Student: The target is the ribosomal silencing factor RsfS from Desulfovibrionales: MKTKEKKFKQIDTKDKVQLVAEWLDEKQASDVSAVDVQGICPIAEVVMVAGAKGVRHAQALADFVLEQLSKENIEYLGMEGYKTGDWILLDLNDIIVHIFQEDNRGFYNVEGLWSEGTRMDLNLKPQD

The starting antibody Fv is: VH: EVQLVESGAEVKKPGSSVKVSCKASGGGDGLNYISWVRQAPGQGLEWMGRITLTNGNARYAQKFQGRVTITADESTSTAYMELSSLRSEDTAVYYCARLVFLPYSLFLAYWGQGTTVTVSS VL: QSALTQPASVSGSLGQSVTISCTGTSSDIGAGPAVSWYQQHPGKAPNLMIYDTNRASGVSNRFSGSKSGNTASLTISGLQAEDEADYYCSSYDSNKDEVFGGGTKLTVL

Backbone model:
């Protein structure tokens, strides 16, 4: 049962990916990437990955994304790993966002497991 | 830590229904996906379906489509599996398990203790 | 009944290594999501051991997982008595349903 005036924003997955990437980049996440995993992942259409400098930074990235999702009325299903901050997962239904510590041993291998997916182009400002 | 506690054992007659509960604790926001898996005596594991607790969306294994209903109460972090039109071959242990999604894999990281359902005339 | 094929049983002596195979198709093992492995002792719930090539928290480095083509393998080195259990592989099929192998009983001689 929903209020008469309120539903989650209707937004294409590709546009949502771009927004999330911009939010992560705005807060200085490193190596932000997205892979289209439709047809190979049973629960998501896109997997996104971003690096963080430490636990506090990872938590701040997650906090910012959640704040922006709320402001935009975009569906949010849940989060894991926030307390420890080593590996934070944000579940946006069609998109799963992973925030890793930059020095995490497994960080740079994540795209290898989804190698059958298609890399998505992200329109982020170049870093100087 | 994360715990899944299932309801107690049940003895049912053929043709009736059973509803097993699975209460999750210790995870807070992270308990989005619960799968149901059963195991008949001396047999292997058989997936029945999965629910997303946050929005109540369920997916069912084709074998059970039409007989199984999986629901959730997000406020209590509890999932339910109801199996109708019970037959003797539905005698099994029914597990709930929490699905964890990592960048590399999807797996059932936490399991309930199992609920024994016996269907006998 | 299972979409994933495992041998019904394997055996090995204390201290030896054994490998349990899990064979499927290109859609569930070959190109699909990572394969996971579960250990089940009698009367107990399954317990996650391996997801892809990673060990679950607290799992001995004697356990390792690998994949080649449409076959995933669980290797247990330095067999110990407590390794005697049933072992199941798991993945997802082309319909995105979770699937399990039929299970392998490991006997430690």
């Amino acid at each position: 049962m929903k209020t008469k005036e309120k539903k989650f924003k209707q937004i294409d997955t590709k546009d949502k990916v771009q927004l999330v990437a911009e939010w992560l980049d705005e807060k200085q996440a490193s190596d932000v990437s997205a892979v289209d995993v439709q047809g190979i992942c049973p629960i998501a259409e896109v997997v996104m990955v971003a690096g963080a400098k430490g636990v506090r930074h990872a938590q701040a990235l997650a906090d910012f994304v959640l704040e922006q999702l709320s402001k935009e009325n975009i569906e949010y299903l849940g989060m894991e790993g926030y307390k420890t901050g080593d590996w934070i997962l944000l579940d946006l239904n069609d998109i799963i966002v992973h925030i890793f510590q930059e020095d995490n041993r497994g960080f740079y291998n994540v795209e290898g497991l989804w190698s059958e997916g298609t890399r998505m182009d992200l329109n982020l400002k170049p870093q100087d | 830590e994360v715990q899944l506690v299932e309801s107690g054992a049940e003895v049912k007659k053929p043709g009736s229904s059973v509803k097993v509960s699975c209460k999750a604790s210790g995870g807070g926001d992270g308990l989005n996906y619960i799968s149901w898996v059963r195991q008949a005596p001396g047999q292997g594991l058989e997936w029945m379906g999965r629910i997303t607790l946050t929005n109540g969306n369920a997916r069912y294994a084709q074998k059970f489509q039409g007989r199984v209903t999986i629901t959730a109460d997000e406020s209590t972090s509890t999932a339910y599996m109801e199996l109708s039109s019970l037959r003797s071959e539905d005698t099994a242990v029914y597990y709930c398990a929490r699905l964890v999604f990592l960048p590399y894999s999807l797996f059932l990281a936490y399991w309930g203790q199992g609920t024994t359902v016996t269907v006998s005339s | 009944q299972s979409a994933l094929t495992q041998p019904a049983s394997v055996s090995g002596s204390l201290g030896q290594s054994v490998t349990i195979s899990c064979t499927g198709t290109s859609s569930d093992i070959g190109a699909g999501p990572a394969v996971s492995w579960y250990q089940q002792h009698p009367g107990k719930a399954p317990n996650l051991m391996i997801y892809d090539t990673n060990r679950a928290s607290g799992v001995s480095n004697r356990f390792s997982g690998s994949k080649s083509g449409n076959t995933a393998s669980l290797t247990i080195s330095g067999l110990q008595a407590e390794d005697e259990a049933d072992y199941y592989c798991s993945s997802y099929d082309s319909n995105k349903d979770e699937v399990f192998g039929g299970g392998t009983k490991l006997t430690v001689l």

Tutor: The structures here are modelled, and every effect on binding is a prediction drawn from them, not a measurement.

Student: Numbering each chain sequentially, would a variant with heavy-chain R98L and light-chain A31K be predicted to bind better or worse than the start?

Tutor: Worse, by prediction, so the start remains the running best. Heavy-chain R98 forms a salt bridge with target E80, which leucine cannot make, while light-chain A31 only grazes target E116. The variant cannot be placed reliably, so the lost charge pair is just a plausible cause.

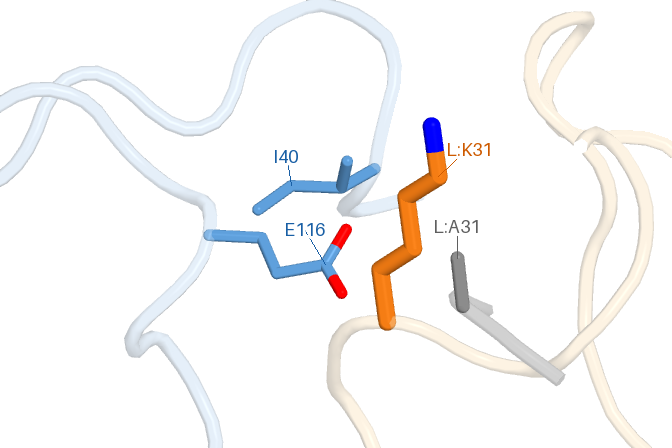
Light-chain A31K is shown with target I40 and E116, the old side chain gray, the new one orange and the target residues blue. Dashes in these pictures mark polar contacts in a single prediction; a bond that most other predictions lack is treated as absent in the text.

Student: Do heavy-chain G30D and Y33F give the target a stronger predicted partner?

Tutor: No, a weaker one is expected. Heavy-chain G30 makes a backbone-to-backbone hydrogen bond with target M79. Heavy-chain Y33 rests against target I43 and D91 and hydrogen-bonds to the latter. Phenylalanine lacks the hydroxyl for that bond, and aspartate may constrain the backbone, but the variant's position is too uncertain to tell.

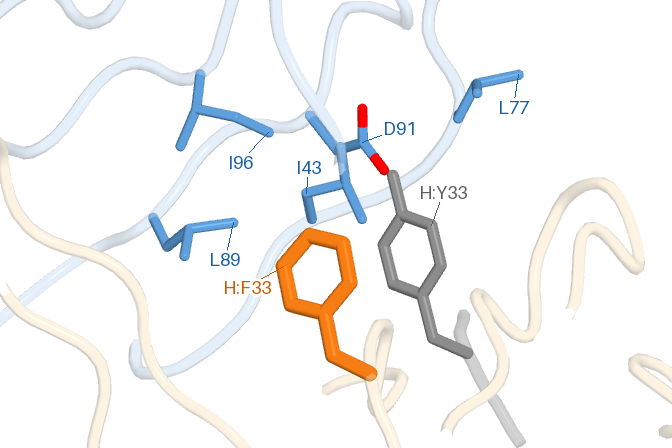
Heavy-chain Y33F is shown with target I43, L77, L89, D91 and I96.

Student: In the model, do heavy-chain R98E and light-chain Y92L tighten or loosen the complex?

Tutor: They loosen the modelled complex, and no dependable arrangement emerges. Glutamate would face target E80 with a like charge, and leucine replaces a ring that lies against target P42. Either swap could be responsible.

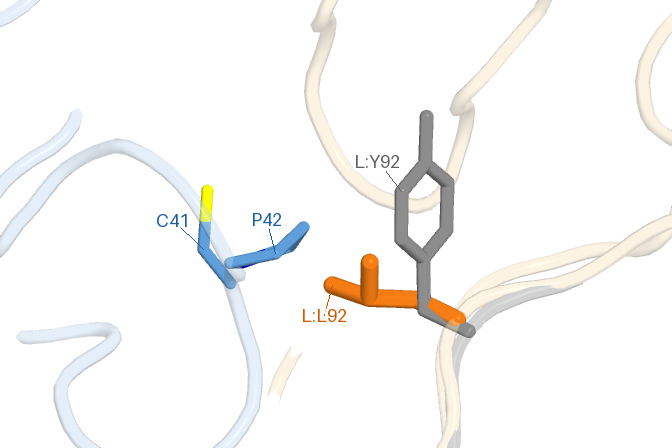
Light-chain Y92L is shown with target C41 and P42, the variant laid onto the earlier design's pose.

Student: Suppose I say light-chain P33F would impair recognition of the target. True?

Tutor: Not true; predicted recognition improves greatly, and this becomes the running best. The proline in CDR-L1 only brushes target I40 and P42, whereas phenylalanine settles against target G39, I40 and C41. Its broad ring probably covers loop surface that proline cannot reach. The binder also shifts, and heavy-chain P103 gains a backbone hydrogen bond to target H98.

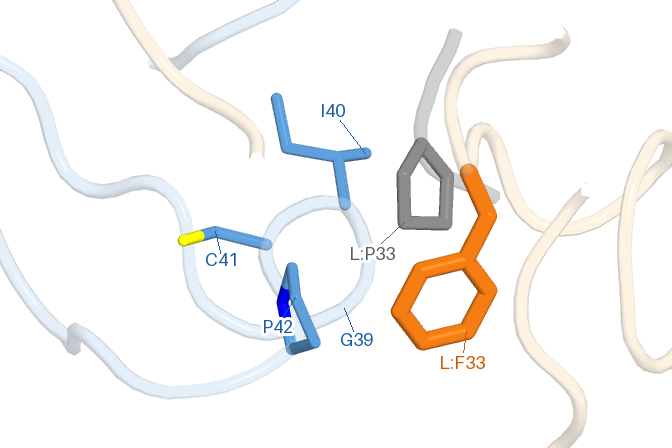
Light-chain P33F is shown with target G39, I40, C41 and P42, the old binder laid onto the new pose.

Student: Would heavy-chain R50I be expected to bind better or worse than that running best?

Tutor: Far worse, in the prediction. This CDR-H2 arginine skims target I43, and isoleucine finds no lasting contact. The binder shifts: heavy-chain P103 trades its backbone bond to target H98 for one to target W114 and meets target F100, while light-chain F33 reaches target P42. That rearrangement may matter more than the faint contact lost.

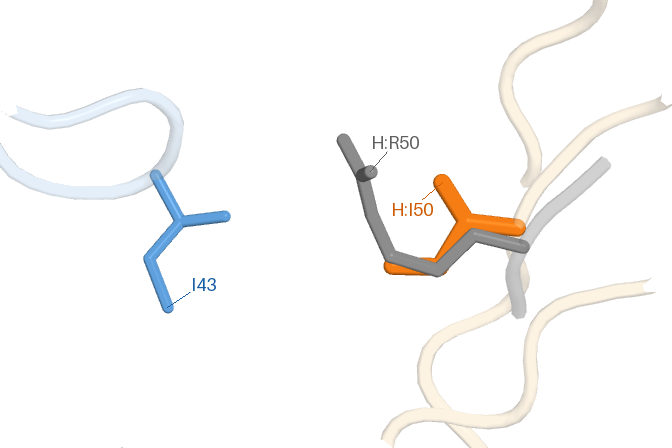
Heavy-chain R50I is shown with target I43.

Student: Do heavy-chain T54M and P103N make a stronger partner in the model?

Tutor: No, a much weaker one is predicted. In CDR-H2, methionine still leans on target L77 but loses threonine's hydrogen bond to its backbone. In CDR-H3, asparagine keeps the backbone bond to target H98 and the contact with target N109, but loses proline's snug fit against that histidine. Heavy-chain Y33 also stops pressing on target D91. The cost cannot be divided between the swaps.

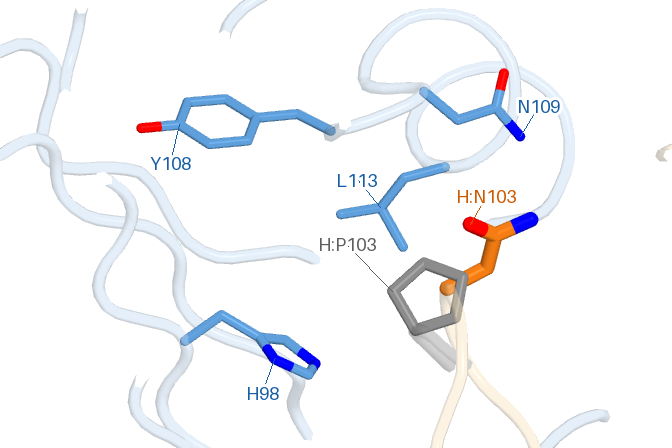
Heavy-chain P103N is shown with target H98, Y108, N109 and L113.

Student: Do heavy-chain F101Y and light-chain N54L tighten or loosen the modelled complex?

Tutor: They loosen it, as computed. Heavy-chain F101 nestles among target C41, I43, L89 and I96. Tyrosine gives up target C41 and I96, meeting target E80 and hydrogen-bonding to target D91 instead, so its hydroxyl may draw the ring away from the hydrophobic patch. The bond from heavy-chain G30 to target M79 also disappears, as does light-chain N54's faint contact with target N109.

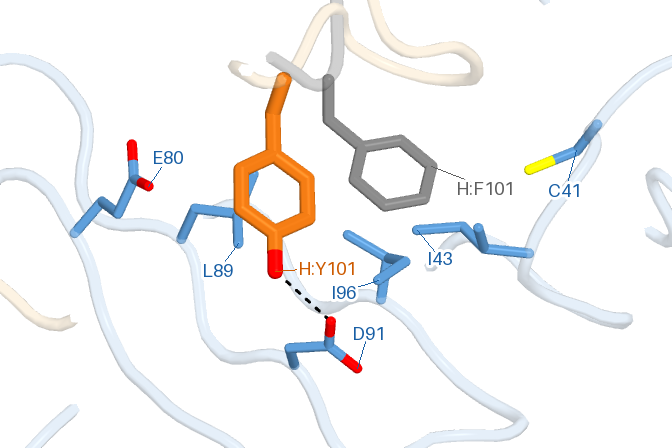
Heavy-chain F101Y is shown with target C41, I43, E80, L89, D91 and I96.

Student: Heavy-chain T52V with P103G would impair recognition. True?

Tutor: Not true; recognition is predicted to improve, and both swaps join the running best. Valine, like threonine, only grazes target L77. Glycine keeps the backbone bond to target H98 while shedding proline's packing against target H98 and N109. The contacts don't explain the gain, though a more flexible loop might sit with less strain.

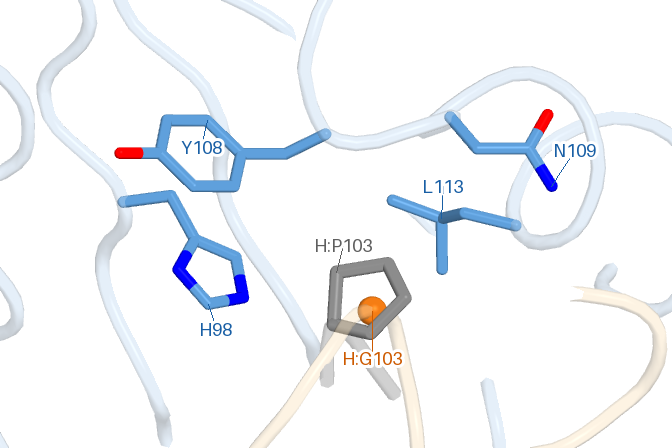
Heavy-chain P103G is shown with target H98, Y108, N109 and L113.

Student: Would heavy-chain L102F with light-chain K96I be predicted to bind better or worse?

Tutor: Far worse, by prediction. In the running best, heavy-chain L102 lies against target W87, and light-chain K96 against target P42. A bulkier ring or a branched isoleucine might fit poorly there, but the variant has no trustworthy placement to show it.

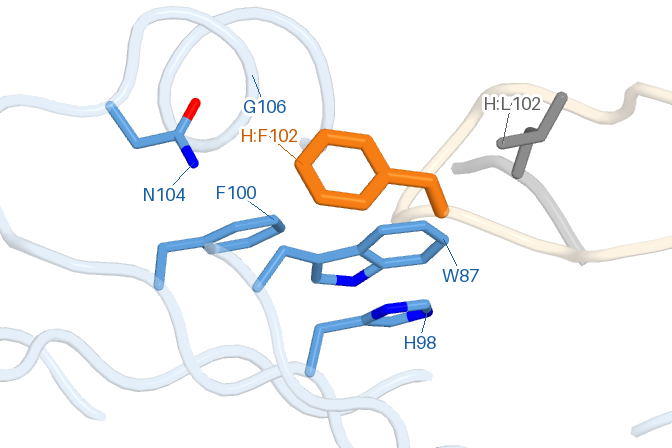
Heavy-chain L102F is shown with target W87, H98, F100, N104 and G106.

Student: Do heavy-chain R98H and light-chain G32R give a stronger predicted partner?

Tutor: No, a far weaker one is expected. Histidine, shorter and mostly uncharged, scarcely reaches target E80, and the salt bridge goes. The new arginine does lie along target I40 and E116, but the binder shifts, parting heavy-chain T54's side chain from target L77 and light-chain F33 from target G39. Each replacement of heavy-chain R98 accompanies a setback, though always alongside another swap.

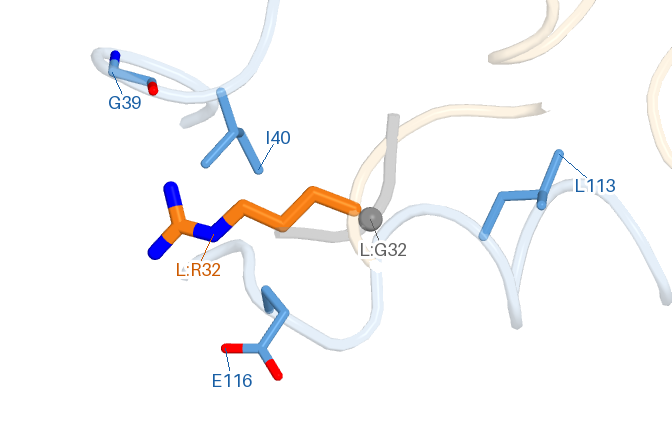
Light-chain G32R is shown with target G39, I40, L113 and E116, the old binder laid onto the new pose.

Student: In the model, does heavy-chain Y33P tighten or loosen the complex?

Tutor: It loosens the modelled complex greatly, leaving the binder's position unresolved. Proline can replace neither the ring's contact with target I43 and D91 nor its hydrogen bond to the latter, and it may also distort CDR-H1.

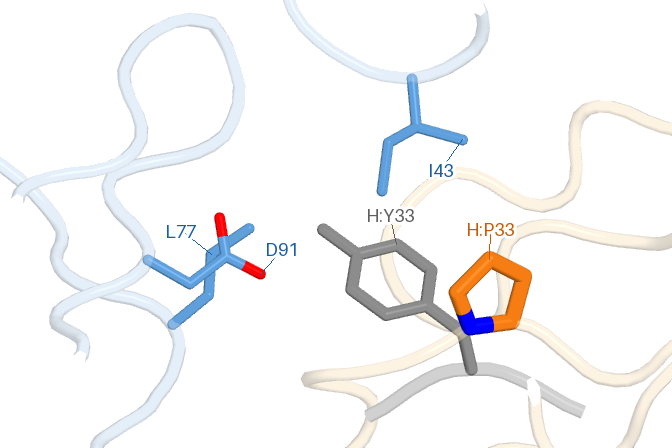
Heavy-chain Y33P is shown with target I43, L77 and D91.

Student: Heavy-chain R50I with V52T would impair recognition. True?

Tutor: Not true; predicted recognition improves, making this the running best. Isoleucine loses arginine's glancing contacts with target P42 and I43, and the restored threonine still just skims target L77. Elsewhere, light-chain K67 in the framework gains a salt bridge with target E116.

This design differs from the poor variant of round five only by heavy-chain P103G. That suggests glycine lets the interface accommodate heavy-chain R50I in a way proline does not.

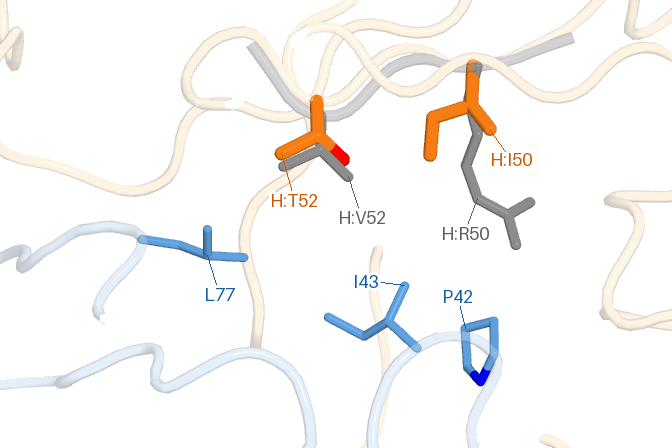
Heavy-chain R50I and V52T are shown with target P42, I43 and L77.

Student: Would heavy-chain G30I be expected to bind better or worse than the running best?

Tutor: Worse, in the prediction. Glycine's backbone bond with target M79 gives way to marginal contact with target M79 and E80. Heavy-chain D29 gains contact with target E80 and a hydrogen bond to the backbone of target G81, apparently without making up the loss. A branched side chain probably hinders the close approach of the two backbones.

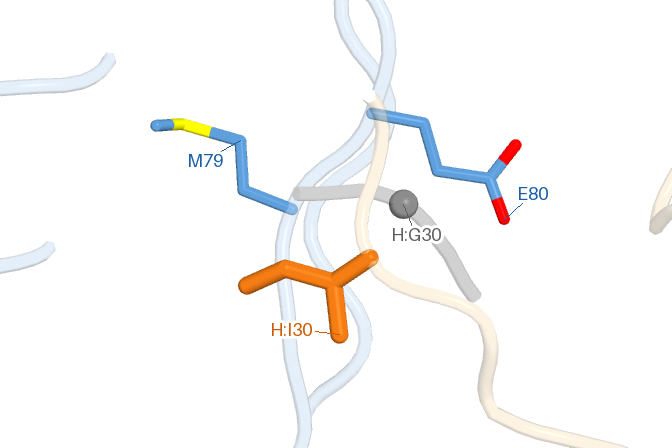
Heavy-chain G30I is shown with target M79 and E80.

Student: Does light-chain G32N make a stronger partner in the model?

Tutor: No, a weaker one is predicted. Glycine brushes target I40 and E116, asparagine brushes target G39 and I40, and light-chain F33 adds contact with target P42. These small differences don't account for the result.

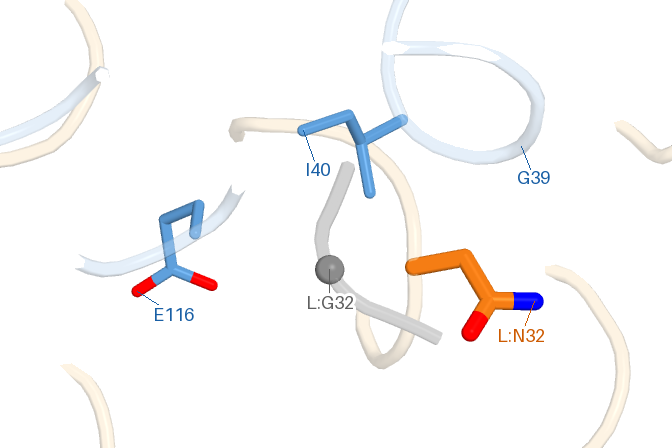
Light-chain G32N is shown with target G39, I40 and E116.

Student: Does heavy-chain F101I tighten or loosen the modelled complex?

Tutor: It loosens it greatly, as computed. Phenylalanine here contacts target C41, I43, V47, L89, I96 and H98, of which isoleucine keeps only I43, L89 and I96. Heavy-chain G30 loses its bond with target M79, and light-chain K67 its salt bridge, although heavy-chain Y104 picks up target V37 and light-chain F33 target P42. Being hydrophobic seems insufficient without the ring's reach.

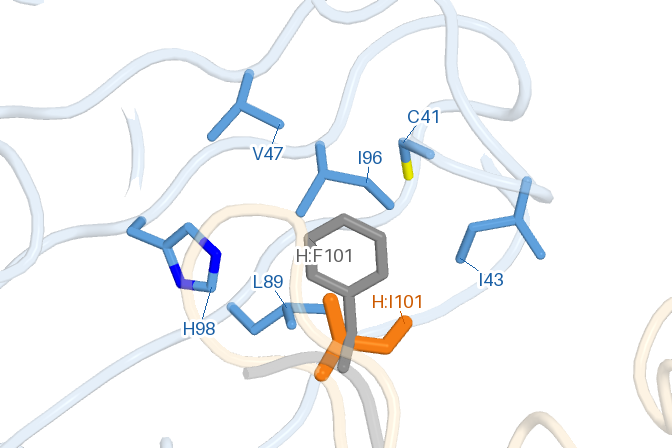
Heavy-chain F101I is shown with target C41, I43, V47, L89, I96 and H98.

Student: Light-chain F33W with D52Q would impair recognition. True?

Tutor: True, predicted recognition is badly impaired. Tryptophan keeps phenylalanine's contacts, adding target P42 and a backbone-to-backbone bond with target G39. In CDR-L2, glutamine trades a faint touch on target G112 for one on target E116. The contacts don't explain the drop, and neither swap can be singled out.

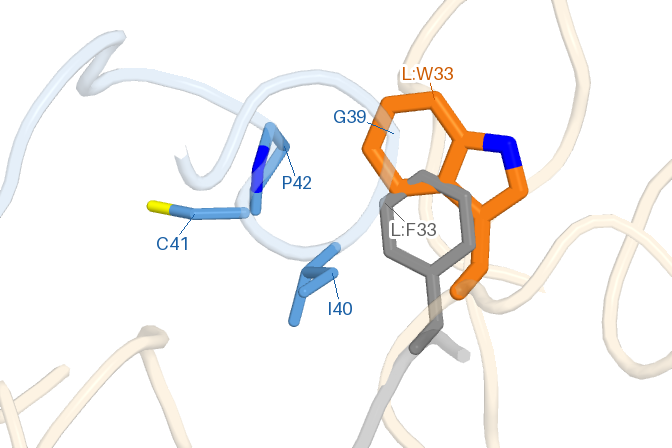
Light-chain F33W is shown with target G39, I40, C41 and P42.

Student: Which design is best overall?

Tutor: The one from round twelve, carrying heavy-chain R50I and P103G and light-chain P33F. Its interface is modelled with confidence, and it is predicted to bind far better than the start: VH: EVQLVESGAEVKKPGSSVKVSCKASGGGDGLNYISWVRQAPGQGLEWMGIITLTNGNARYAQKFQGRVTITADESTSTAYMELSSLRSEDTAVYYCARLVFLGYSLFLAYWGQGTTVTVSS VL: QSALTQPASVSGSLGQSVTISCTGTSSDIGAGFAVSWYQQHPGKAPNLMIYDTNRASGVSNRFSGSKSGNTASLTISGLQAEDEADYYCSSYDSNKDEVFGGGTKLTVL

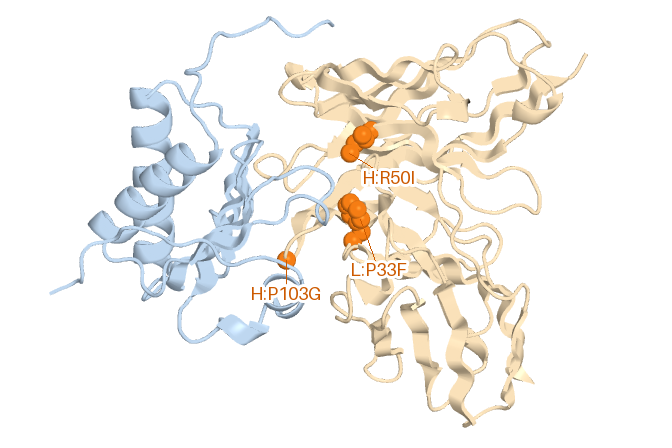
The whole final complex is shown with the target pale blue, the binder pale orange and the side chains that differ from the start as orange spheres.

Student: What does this target want from a binder?

Tutor: The predictions favor phenylalanine at heavy-chain 101, filling the hydrophobic patch around target I43, L89 and I96, and at light-chain 33, covering the target loop from G39 to C41. They favor glycine at heavy-chain 30 and 103, where the backbone bonds to target M79 and H98, and also at light-chain 32. Isoleucine at heavy-chain 50 is favored only alongside heavy-chain G103.

They also support keeping heavy-chain Y33, with its ring and hydroxyl at target D91. Less directly, since those swaps come in pairs, they support heavy-chain R98's positive charge opposite target E80, heavy-chain T54's hydroxyl at the backbone of target L77, heavy-chain L102 against target W87, and light-chain Y92 and K96 around target P42.

They argue against removing those rings, crowding the glycines or breaking the polar pairings, and against assuming that a larger side chain with extra contacts makes a better design.